A phenylalanine sat on a helix of the target, a HEPN domain-containing protein from Clostridia, offering an aromatic ring to a site otherwise rich in lysines and glutamates. The binder was a nanobody, altered in steps that were each made on the running best. All structures and effects on binding described here were computed, not measured, and may be mistaken.

Target sequence: MDNLEVFKYRKDALFELIKEAFIEATKAHELLFKEPNGKQNEIIAALYLNKAISLMSAARSLYLSNYEILMRQEIENIFHTFNVFESEFLSNISTGHSHQWTDLEFLKFKESVETFIV

Starting nanobody: QVQLQESGGGLVQPGGSLRLSCAASGDISRIYAMGWYRQSPGKQRELVATIFIDGTTIHVYSVKGRFTISRENAKNAWYLQMNSLKPEDTGVYYCHAELWNLKDSWGQGTQVTVSS

Predicted complex (target, then binder):
Amino acid sequence: MDNLEVFKYRKDALFELIKEAFIEATKAHELLFKEPNGKQNEIIAALYLNKAISLMSAARSLYLSNYEILMRQEIENIFHTFNVFESEFLSNISTGHSHQWTDLEFLKFKESVETFIV
Amino acid sequence: QVQLQESGGGLVQPGGSLRLSCAASGDISRIYAMGWYRQSPGKQRELVATIFIDGTTIHVYSVKGRFTISRENAKNAWYLQMNSLKPEDTGVYYCHAELWNLKDSWGQGTQVTVSS
């Protein structure tokens, strides 16, 4: 496999992990914030968030292992917006603060993924 | 773009059943979640159920055990089987699609009325 084929496979693997993480994060967000009684879903929502965290961790490991060929500011932004969303999600669960901040950070994460992964 | 067409609404007695259908056309390959929302008079549109591309389903508590969302990939369609209907289920039901790199798509709505 030549260097271009290796690059393409590693880029595609990275994007697949991020897309899967986004879908799991969407499940978590929907369960907690689109369901009228979302507090009753906190445990299940946290389980989906944990799966998203695991997928993003795998994505970050792949990205860092291939940094010289994969580095893009758009990918850094995806990791950043996910980290902020995760922090706000956990803060909402632990403190009971308004979910408006978590909704905002979810939207930022969604937009960062959608802007880059085509 | 994705176009969504609902069908299957109507008038039904309490305890009865209806099956709503949504057919999708256009750039359907970008759909990662499909669902149903409903809007009762004077209220905001609210989630009823979602099915994700991986088959995971979410049903809101008020419909768990009574409503089932499902997908038929061959027809690019998804359904809401509504059993044990109650008067509080009355409203306009909208099918909904969440898409990569596009705004969400909505159907025009179908009326469901549960009344004696």
């Amino acid at each position: 496999m030549d260097n271009l084929e290796v690059f393409k496979y590693r880029k595609d693997a990275l994007f697949e992990l991020i897309k899967e993480a986004f879908i799991e994060a969407t499940k978590a967000h929907e369960l907690l914030f689109k369901e009228p009684n979302g507090k009753q879903n906190e445990i299940i929502a946290a389980l989906y968030l944990n799966k998203a965290i695991s997928l993003m961790s795998a994505a970050r490991s792949l990205y860092l292992s291939n940094y010289e060929i994969l580095m893009r500011q758009e990918i850094e932004n995806i990791f950043h917006t996910f980290n902020v969303f995760e922090s706000e999600f956990l803060s909402n669960i632990s403190t009971g603060h308004s979910h408006q901040w978590t909704d905002l950070e979810f939207l930022k994460f969604k937009e960062s993924v959608e802007t880059f992964i085509v | 773009q994705v176009q969504l067409q609902e069908s299957g609404g109507g008038l039904v007695q309490p305890g009865g059943s209806l099956r709503l259908s949504c057919a999708a056309s256009g750039d359907i390959s970008r759909i990662y979640a499909m669902g149903w929302y409903r809007q009762s008079p004077g209220k905001q549109r609210e989630l009823v159920a979602t099915i994700f591309i991986d088959g995971t389903t979410i049903h809101v508590y008020s419909v768990k055990g009574r409503f089932t969302i499902s997908r038929e990939n061959a027809k690019n369609a998804w359904y809401l089987q509504m059993n044990s209907l109650k008067p509080e289920d009355t409203g306009v039901y909208y099918c909904h699609a969440e898409l990569w790199n596009l705004k969400d798509s909505w159907g025009q709505g179908t009326q469901v009325t549960v009344s004696s």

Numbering ran sequentially along each chain, with no antibody scheme. At the start, the nanobody's Tyr32 and Trp100, in binding loops CDR1 and CDR3, lay against that phenylalanine, target Phe22. CDR2 covered target Lys27 and Glu30, while CDR3 also reached target Lys110 and Glu114.

Step 1 was Thr50Ser/Trp100Phe. Thr50 in CDR2 touched and hydrogen-bonded to target Glu30, and Trp100 rested on target Lys19, Phe22 and Val113. With both substitutions in place, the target was predicted to be engaged less well than by the starting design. Serine kept only the hydrogen bond, and phenylalanine exchanged target Val113 for Ile23. The smaller side chains probably filled the interface less completely.

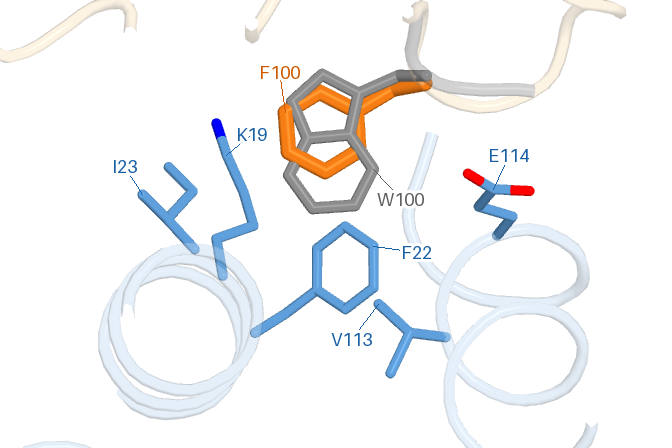
Trp100Phe, with the old side chain gray, the new one orange, and target residues including Lys19, Phe22, Ile23 and Val113 blue. Dashes in these pictures mark polar contacts in a single prediction; some don't hold up in repeat predictions, and the text doesn't count them.

Step 2 tried Ala33Lys/Leu99Ile. Ala33 in CDR1 had no lasting contact, and Leu99 in CDR3 grazed target Glu114. Tighter binding was computed, and the pair was carried forward. Lys33 formed a salt bridge with target Glu30, albeit near the positive target Lys34, while Ile99 remained marginal. The binder's Glu98 lost its unfavorable approach to target Glu30 and gained a bridge to target Lys110. Better charge pairing seemed the likely cause, though neither substitution was tested alone.

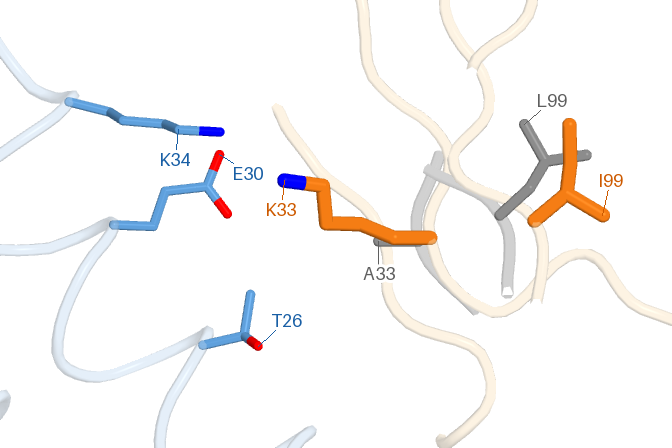
Ala33Lys/Leu99Ile with target Thr26, Glu30 and Lys34.

Step 3 introduced Ile53Phe/Glu98Arg. Ile53 in CDR2 brushed target Ile23, and Glu98 in CDR3 made salt bridges to target Lys34 and Lys110. The predicted verdict was greatly reduced binding. No reliable pose emerged, so new contacts could not be read. Arginine between two lysines would plausibly turn attraction into repulsion, though the bulkier phenylalanine may also have mattered.

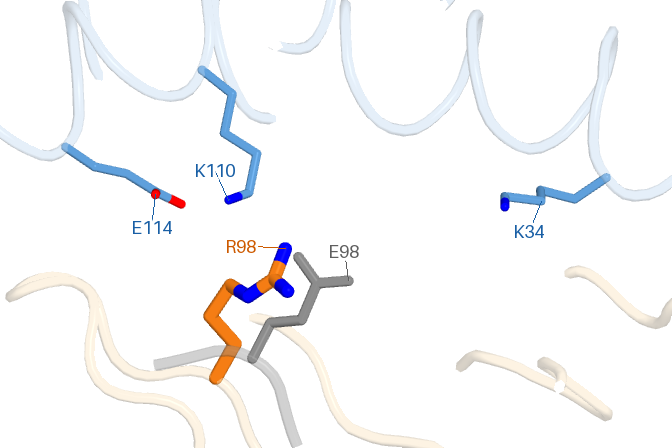
Glu98Arg with target Lys34, Lys110 and Glu114.

Step 4 made Phe52Gln/Asn101Trp. Phe52 in CDR2 lay across target Thr26 and Lys27, while Asn101 in CDR3 skimmed target Glu114, Ile117 and Val118. The model suggested that affinity fell far below that of the running best. The variant could not be placed with confidence. Losing a flat, nonpolar surface at 52, crowding the loop at 101, or both could have been responsible.

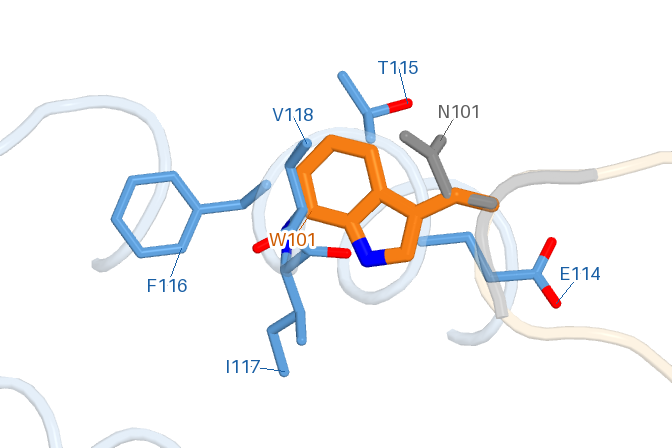
Asn101Trp laid onto the earlier design's pose, beside target Glu114 through Val118.

Step 5 was Met34Val/Asn101Gly. Met34 in CDR1 made no persistent contact, and Asn101 still skimmed the target's C-terminal end. With this pair in place, the modelled target was engaged better than by the running best, and both were kept. Val34 stayed out of the interface, and Gly101 only grazed target Glu114. The contacts did not explain the gain; glycine may have let CDR3 turn more easily.

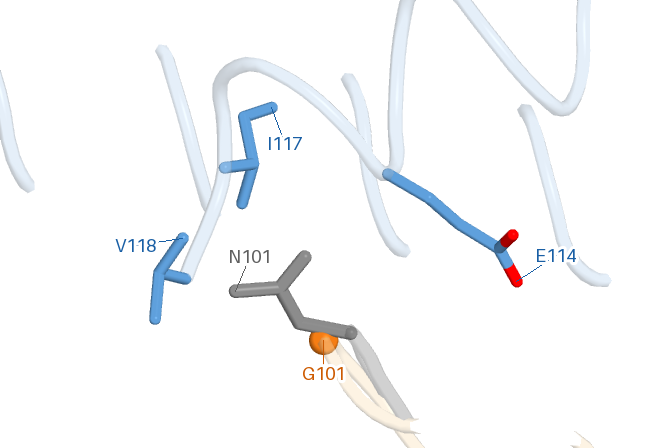
Asn101Gly with target Glu114, Ile117 and Val118.

Step 6 tested Asp54Trp/Trp100Phe. Asp54 in CDR2 formed a salt bridge with target Lys27, close to the like-charged target Glu24, and Trp100 covered target Lys19, Phe22 and Ile23. Much weaker binding was computed, with no dependable pose. Tryptophan could not replace an acid in a salt bridge, and the smaller ring at 100 may have added to the cost.

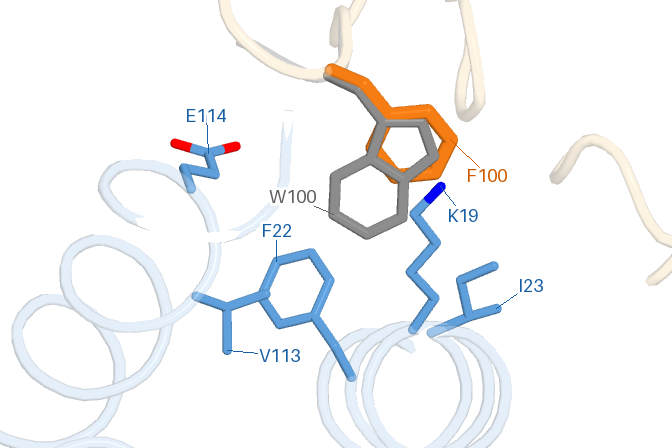
Trp100Phe laid onto the earlier design's pose, near target Lys19, Phe22 and Ile23.

Step 7 brought Tyr32Gln/Thr56Glu. Tyr32 leaned on target Phe22 and hydrogen-bonded to target Glu114, while Thr56 in CDR2 touched and hydrogen-bonded to target Lys27. The computed verdict was sharply reduced binding. The pose was too uncertain to interpret. Glutamine could offer hydrogen bonds but no ring, a plausible loss, although this step could not separate the two substitutions.

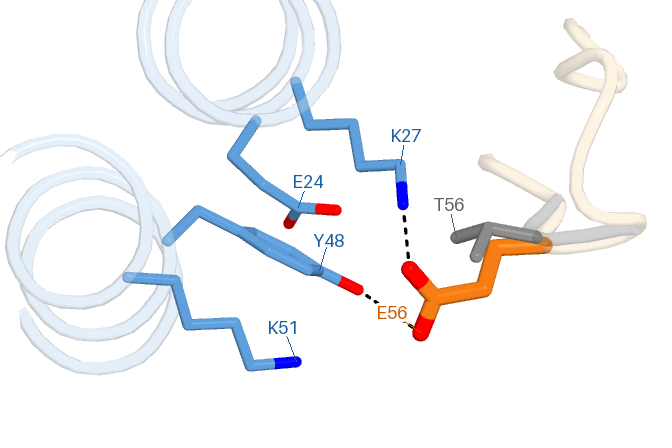
Thr56Glu with target Glu24, Lys27, Tyr48 and Lys51.

Step 8 tried Phe52Leu/Thr56Asn. Phe52 now spanned target Ile23, Thr26 and Lys27, and Thr56 held its hydrogen bond to that lysine. The model suggested that the pair left affinity lower than before. Leucine retained target Thr26 and Lys27 but missed Ile23, and asparagine touched the lysine without bonding to it. Both changes may have loosened the hold of CDR2 on this helix.

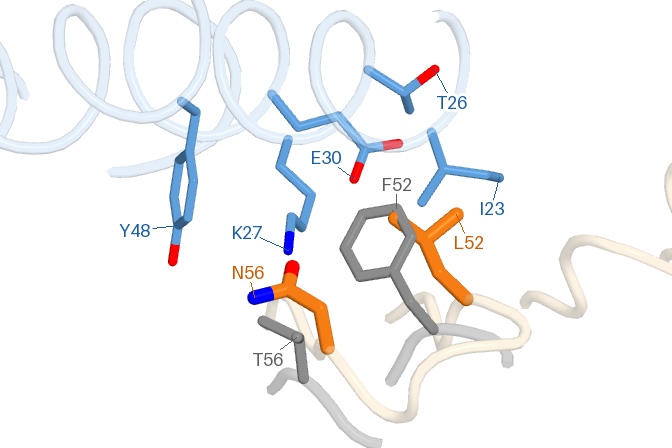
Phe52Leu/Thr56Asn with target Ile23, Thr26 and Lys27.

Step 9 made Ile58Leu/Ile99Met. Ile58 in CDR2 sat against target Lys27 and Leu31, while Ile99 had no steady partner. With these in place, the target was predicted to be engaged about as well as by the running best, which was retained. Leu58 kept only target Leu31, and Met99 brushed target Glu114. Both positions appeared to tolerate another nonpolar side chain of similar size.

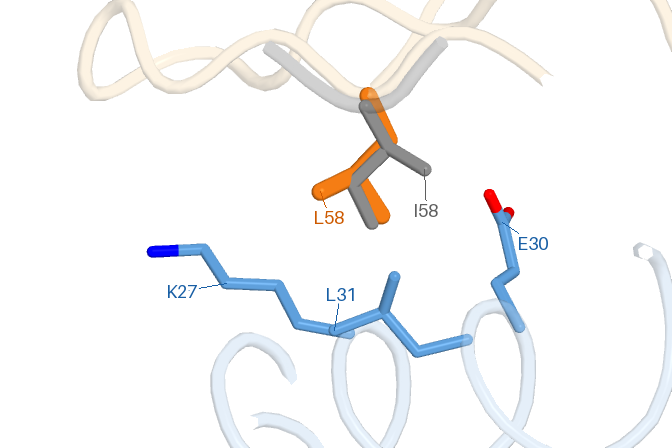
Ile58Leu with target Lys27, Glu30 and Leu31.

Step 10 was Tyr32Leu/Asp54Glu. Tyr32 linked target Phe22 and Glu114, and Asp54 paired with target Lys27. The calculation gave far weaker binding. Glu54 preserved both the salt bridge and the nearness to target Glu24, although the binder's Thr56 lost its hydrogen bond. Leu32 nestled against target Lys19, Phe22 and Ile23 but could not bond to Glu114. Nonpolar contact alone seemed a poor replacement for tyrosine, and the longer acid may have disturbed its neighbor.

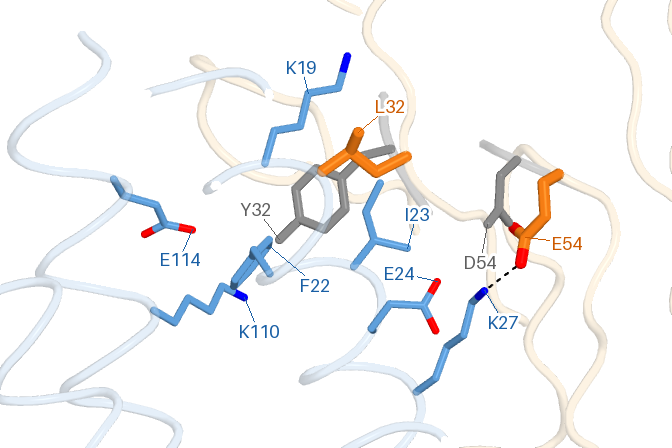
Tyr32Leu/Asp54Glu with target Phe22, Glu24, Lys27 and Glu114.

Step 11 introduced Arg30Thr/Asp54Tyr. Arg30 in CDR1 scarcely reached target Val118, and Asp54 bridged to target Lys27. The model's verdict was greatly reduced binding, and it found no convincing pose. Because the arginine made so little contact, suspicion fell on position 54, where an aromatic ring had again displaced a small acid.

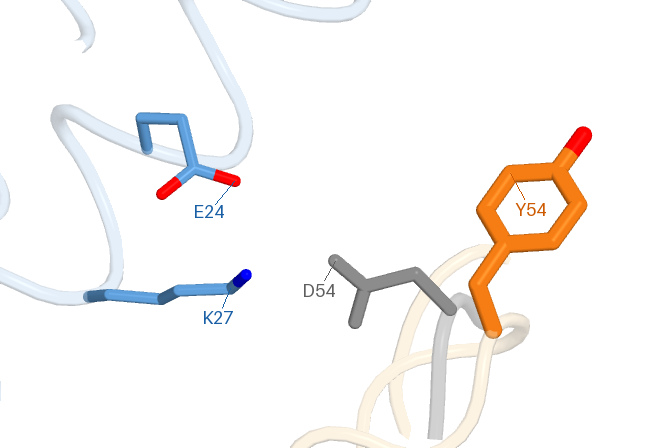
Asp54Tyr laid onto the earlier design's pose, beside target Glu24 and Lys27.

Step 12 tested Arg30Pro/Phe52Arg. Arg30 lay at the rim by target Val118, and Phe52 covered target Ile23, Thr26 and Lys27. The model suggested much lower affinity than before. Without a trustworthy pose, the reasons were conjecture: arginine would bring positive charge beside target Lys27, and proline could distort the backbone of CDR1.

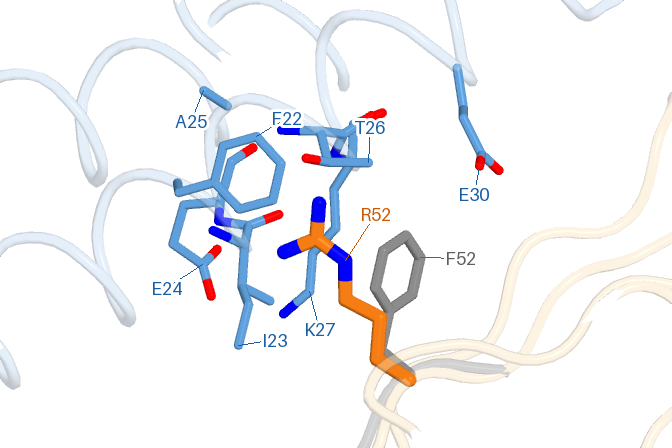
Phe52Arg laid onto the earlier design's pose, near target Ile23, Thr26, Lys27 and Glu30.

Step 13 tried Thr50His/Asp104Glu. Thr50 hydrogen-bonded to target Glu30, while Asp104 in CDR3 by now only grazed target Lys110. With both in place, predicted engagement was far worse than for the running best. His50 kept threonine's contacts, Glu104 had no stable partner, and Tyr32 gained a hydrogen bond to target Lys110. However, the binder's framework residues Val60 and Tyr61 lost contacts with target Glu35, and Tyr61 its packing against target Gln40. The larger histidine may have pushed that edge away.

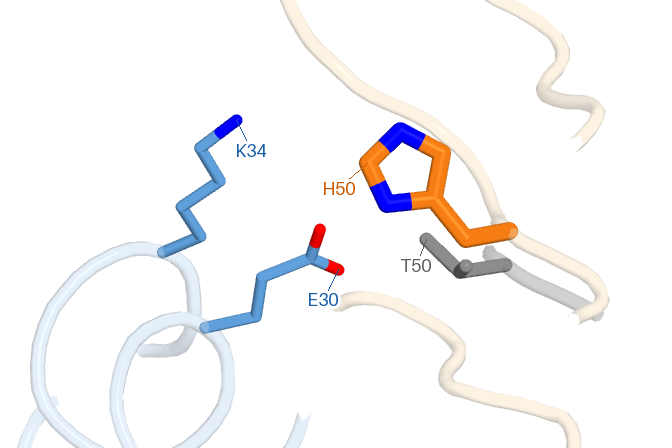
Thr50His with target Glu30 and Lys34.

Step 14 made His59Phe/Gly101Leu. His59 in CDR2 lightly touched target Glu35, as Gly101 did target Glu114. Weaker binding was computed. Phe59 remained peripheral and Leu101 reached target Val113, but the binder's Val60 and Tyr61 again lost packing. An added contact was thus no guarantee of a gain, and the result fitted a preference for a small residue at 101.

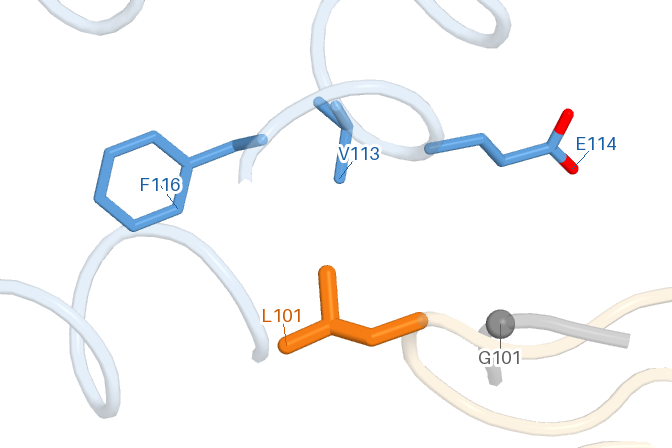
Gly101Leu with target Val113, Glu114 and Phe116.

Step 15 was Lys103Arg/Asp104Glu, both in CDR3. Lys103 had no regular contact, and Asp104 brushed target Lys110. The predicted verdict was improved binding, and the pair joined the running best. Neither new side chain held the target steadily. Instead, Tyr32 gained a hydrogen bond to target Lys110, and both Tyr32 and Trp100 settled against target Glu114. The same gains had accompanied Asp104Glu in step 13, suggesting an indirect effect on loop position that the histidine had outweighed, though Arg103 may also have helped.

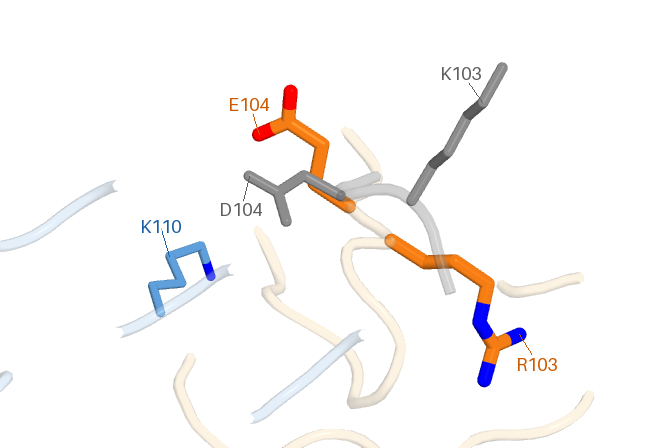
Lys103Arg/Asp104Glu with target Lys110.

Step 16 brought Tyr32Met/Leu102Glu. Tyr32 touched target Phe22, Ile23 and Glu114 and hydrogen-bonded to target Lys110 and Glu114. Leu102 in CDR3 lay among target Lys110, Glu111, Glu114 and Thr115, with a backbone hydrogen bond to Glu114. The model suggested a large drop in affinity. Methionine kept only target Phe22 and Ile23, Glu102 made no lasting contact, and Gly101 lost a backbone bond to target Glu114. Missing hydrogen bonds and an acid facing glutamates probably combined to release this helix.

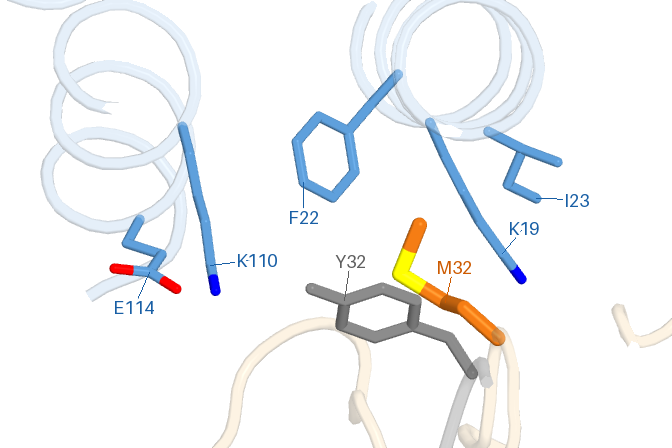
Tyr32Met with target Phe22, Ile23, Lys110 and Glu114.

Step 17 tested Arg30Met/Thr56Glu. Arg30 skimmed target Val118, and Thr56 hydrogen-bonded to target Lys27. With this pair in place, the target was expected to be engaged about as well as by the running best, which stood. Met30 stayed marginal. Glu56 bridged to target Lys27 and touched target Tyr48, but approached target Glu24, so attraction and repulsion may have cancelled. This tolerance pointed to Tyr32Gln as the likelier problem in step 7.

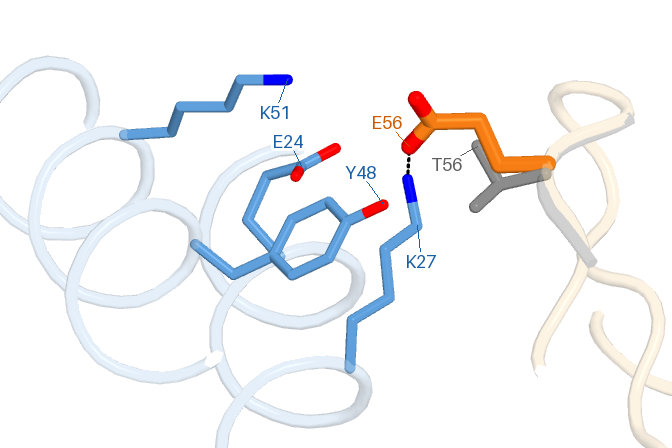
Thr56Glu among target Glu24, Lys27, Tyr48 and Lys51.

Step 18 tried Tyr32Leu/Ile58Leu. Tyr32 joined target Phe22 and Ile23 to Lys110 and Glu114, while Ile58 rested on target Lys27 and Leu31. Far weaker binding was computed. Leu32 again met target Lys19, Phe22 and Ile23 without hydrogen bonds, Leu58 shifted to target Glu30, and Trp100 and Gly101 lost contacts with target Glu114. Since Ile58Leu had been tolerated in step 9, removing tyrosine was the probable cause.

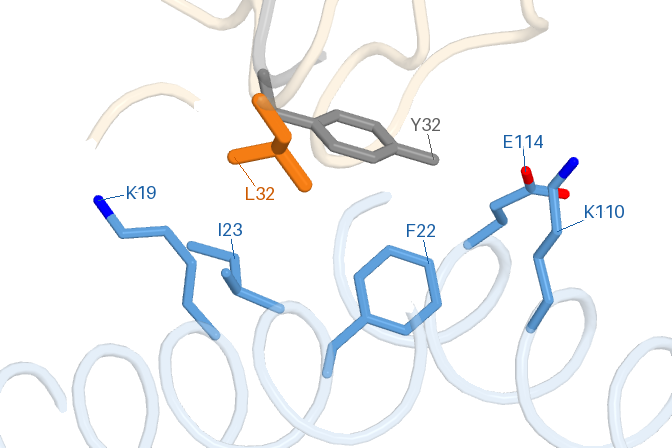
Tyr32Leu with target Lys19, Phe22, Ile23, Lys110 and Glu114.

Step 19 made Arg30Ile/Leu102Ser. Arg30 grazed target Val118, and Leu102 lay against target Lys110, Glu111, Glu114 and Thr115. The computed verdict was reduced binding. Ile30 had no steady contact. Ser102 hydrogen-bonded to target Glu114 but gave up leucine's packing, and Tyr32 lost its bond to target Lys110. Charged side chains have nonpolar stems, which leucine presumably covered better than serine could.

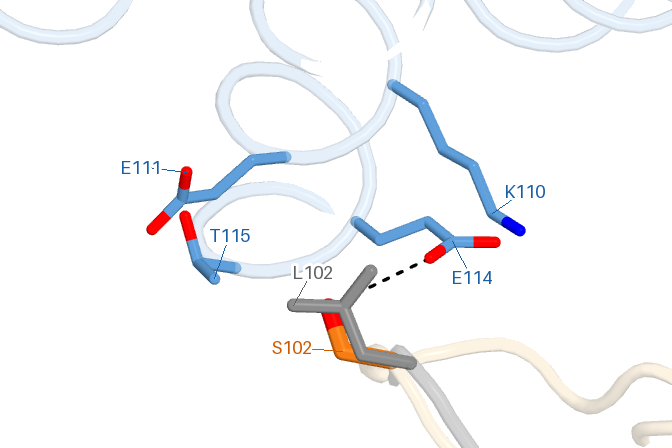
Leu102Ser with target Lys110, Glu111, Glu114 and Thr115.

The overall best design came from step 15 and carried Ala33Lys/Met34Val/Leu99Ile/Asn101Gly/Lys103Arg/Asp104Glu. It was predicted to bind far better than the starting nanobody, through a confidently modelled interface.

Final nanobody: QVQLQESGGGLVQPGGSLRLSCAASGDISRIYKVGWYRQSPGKQRELVATIFIDGTTIHVYSVKGRFTISRENAKNAWYLQMNSLKPEDTGVYYCHAEIWGLRESWGQGTQVTVSS

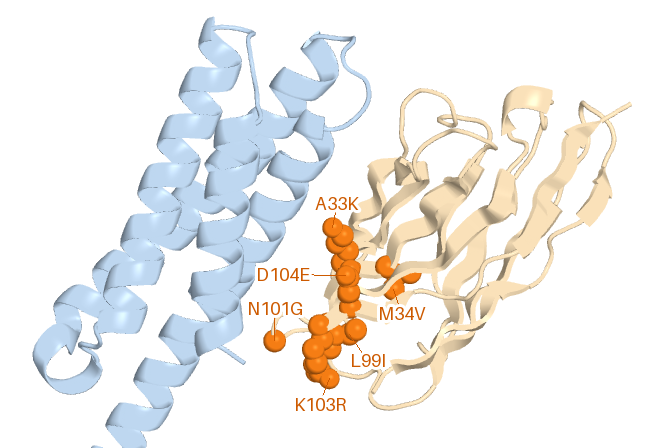
The whole final complex, with the target pale blue, the binder pale orange, and side chains that differ from the start as orange spheres.

Taken together, the predictions favored a binder that covered the nonpolar patch around target Phe22 while pairing with the surrounding charges. Tyrosine at binder position 32 had the strongest support: its ring met target Phe22 and Ile23, it hydrogen-bonded to target Lys110 and Glu114, and every variant lacking it fared far worse. In CDR3, the favored arrangement was a broad tryptophan at 100, glycine at 101 and a nonpolar leucine at 102, the latter two bonding through the backbone to target Glu114. In CDR2, it was a compact threonine at 50 for target Glu30, phenylalanine at 52 across target Thr26 and Lys27, and a hydrogen-bonding or acidic partner for that lysine at 56. The preferred salt bridges joined binder Lys33 to target Glu30, binder Asp54 to target Lys27, and binder Glu98 to target Lys110.

Positions 58 and 99 accepted similar nonpolar residues, while Val34, Arg103 and Glu104 accompanied predicted gains without steady contacts of their own. The predictions argued against arginine at 52 or 98, aromatic rings at 54, bulk at 50 or 101, a smaller ring at 100, and polar or acidic residues at 102. Because substitutions always came in pairs, each of these single-position preferences remained an inference.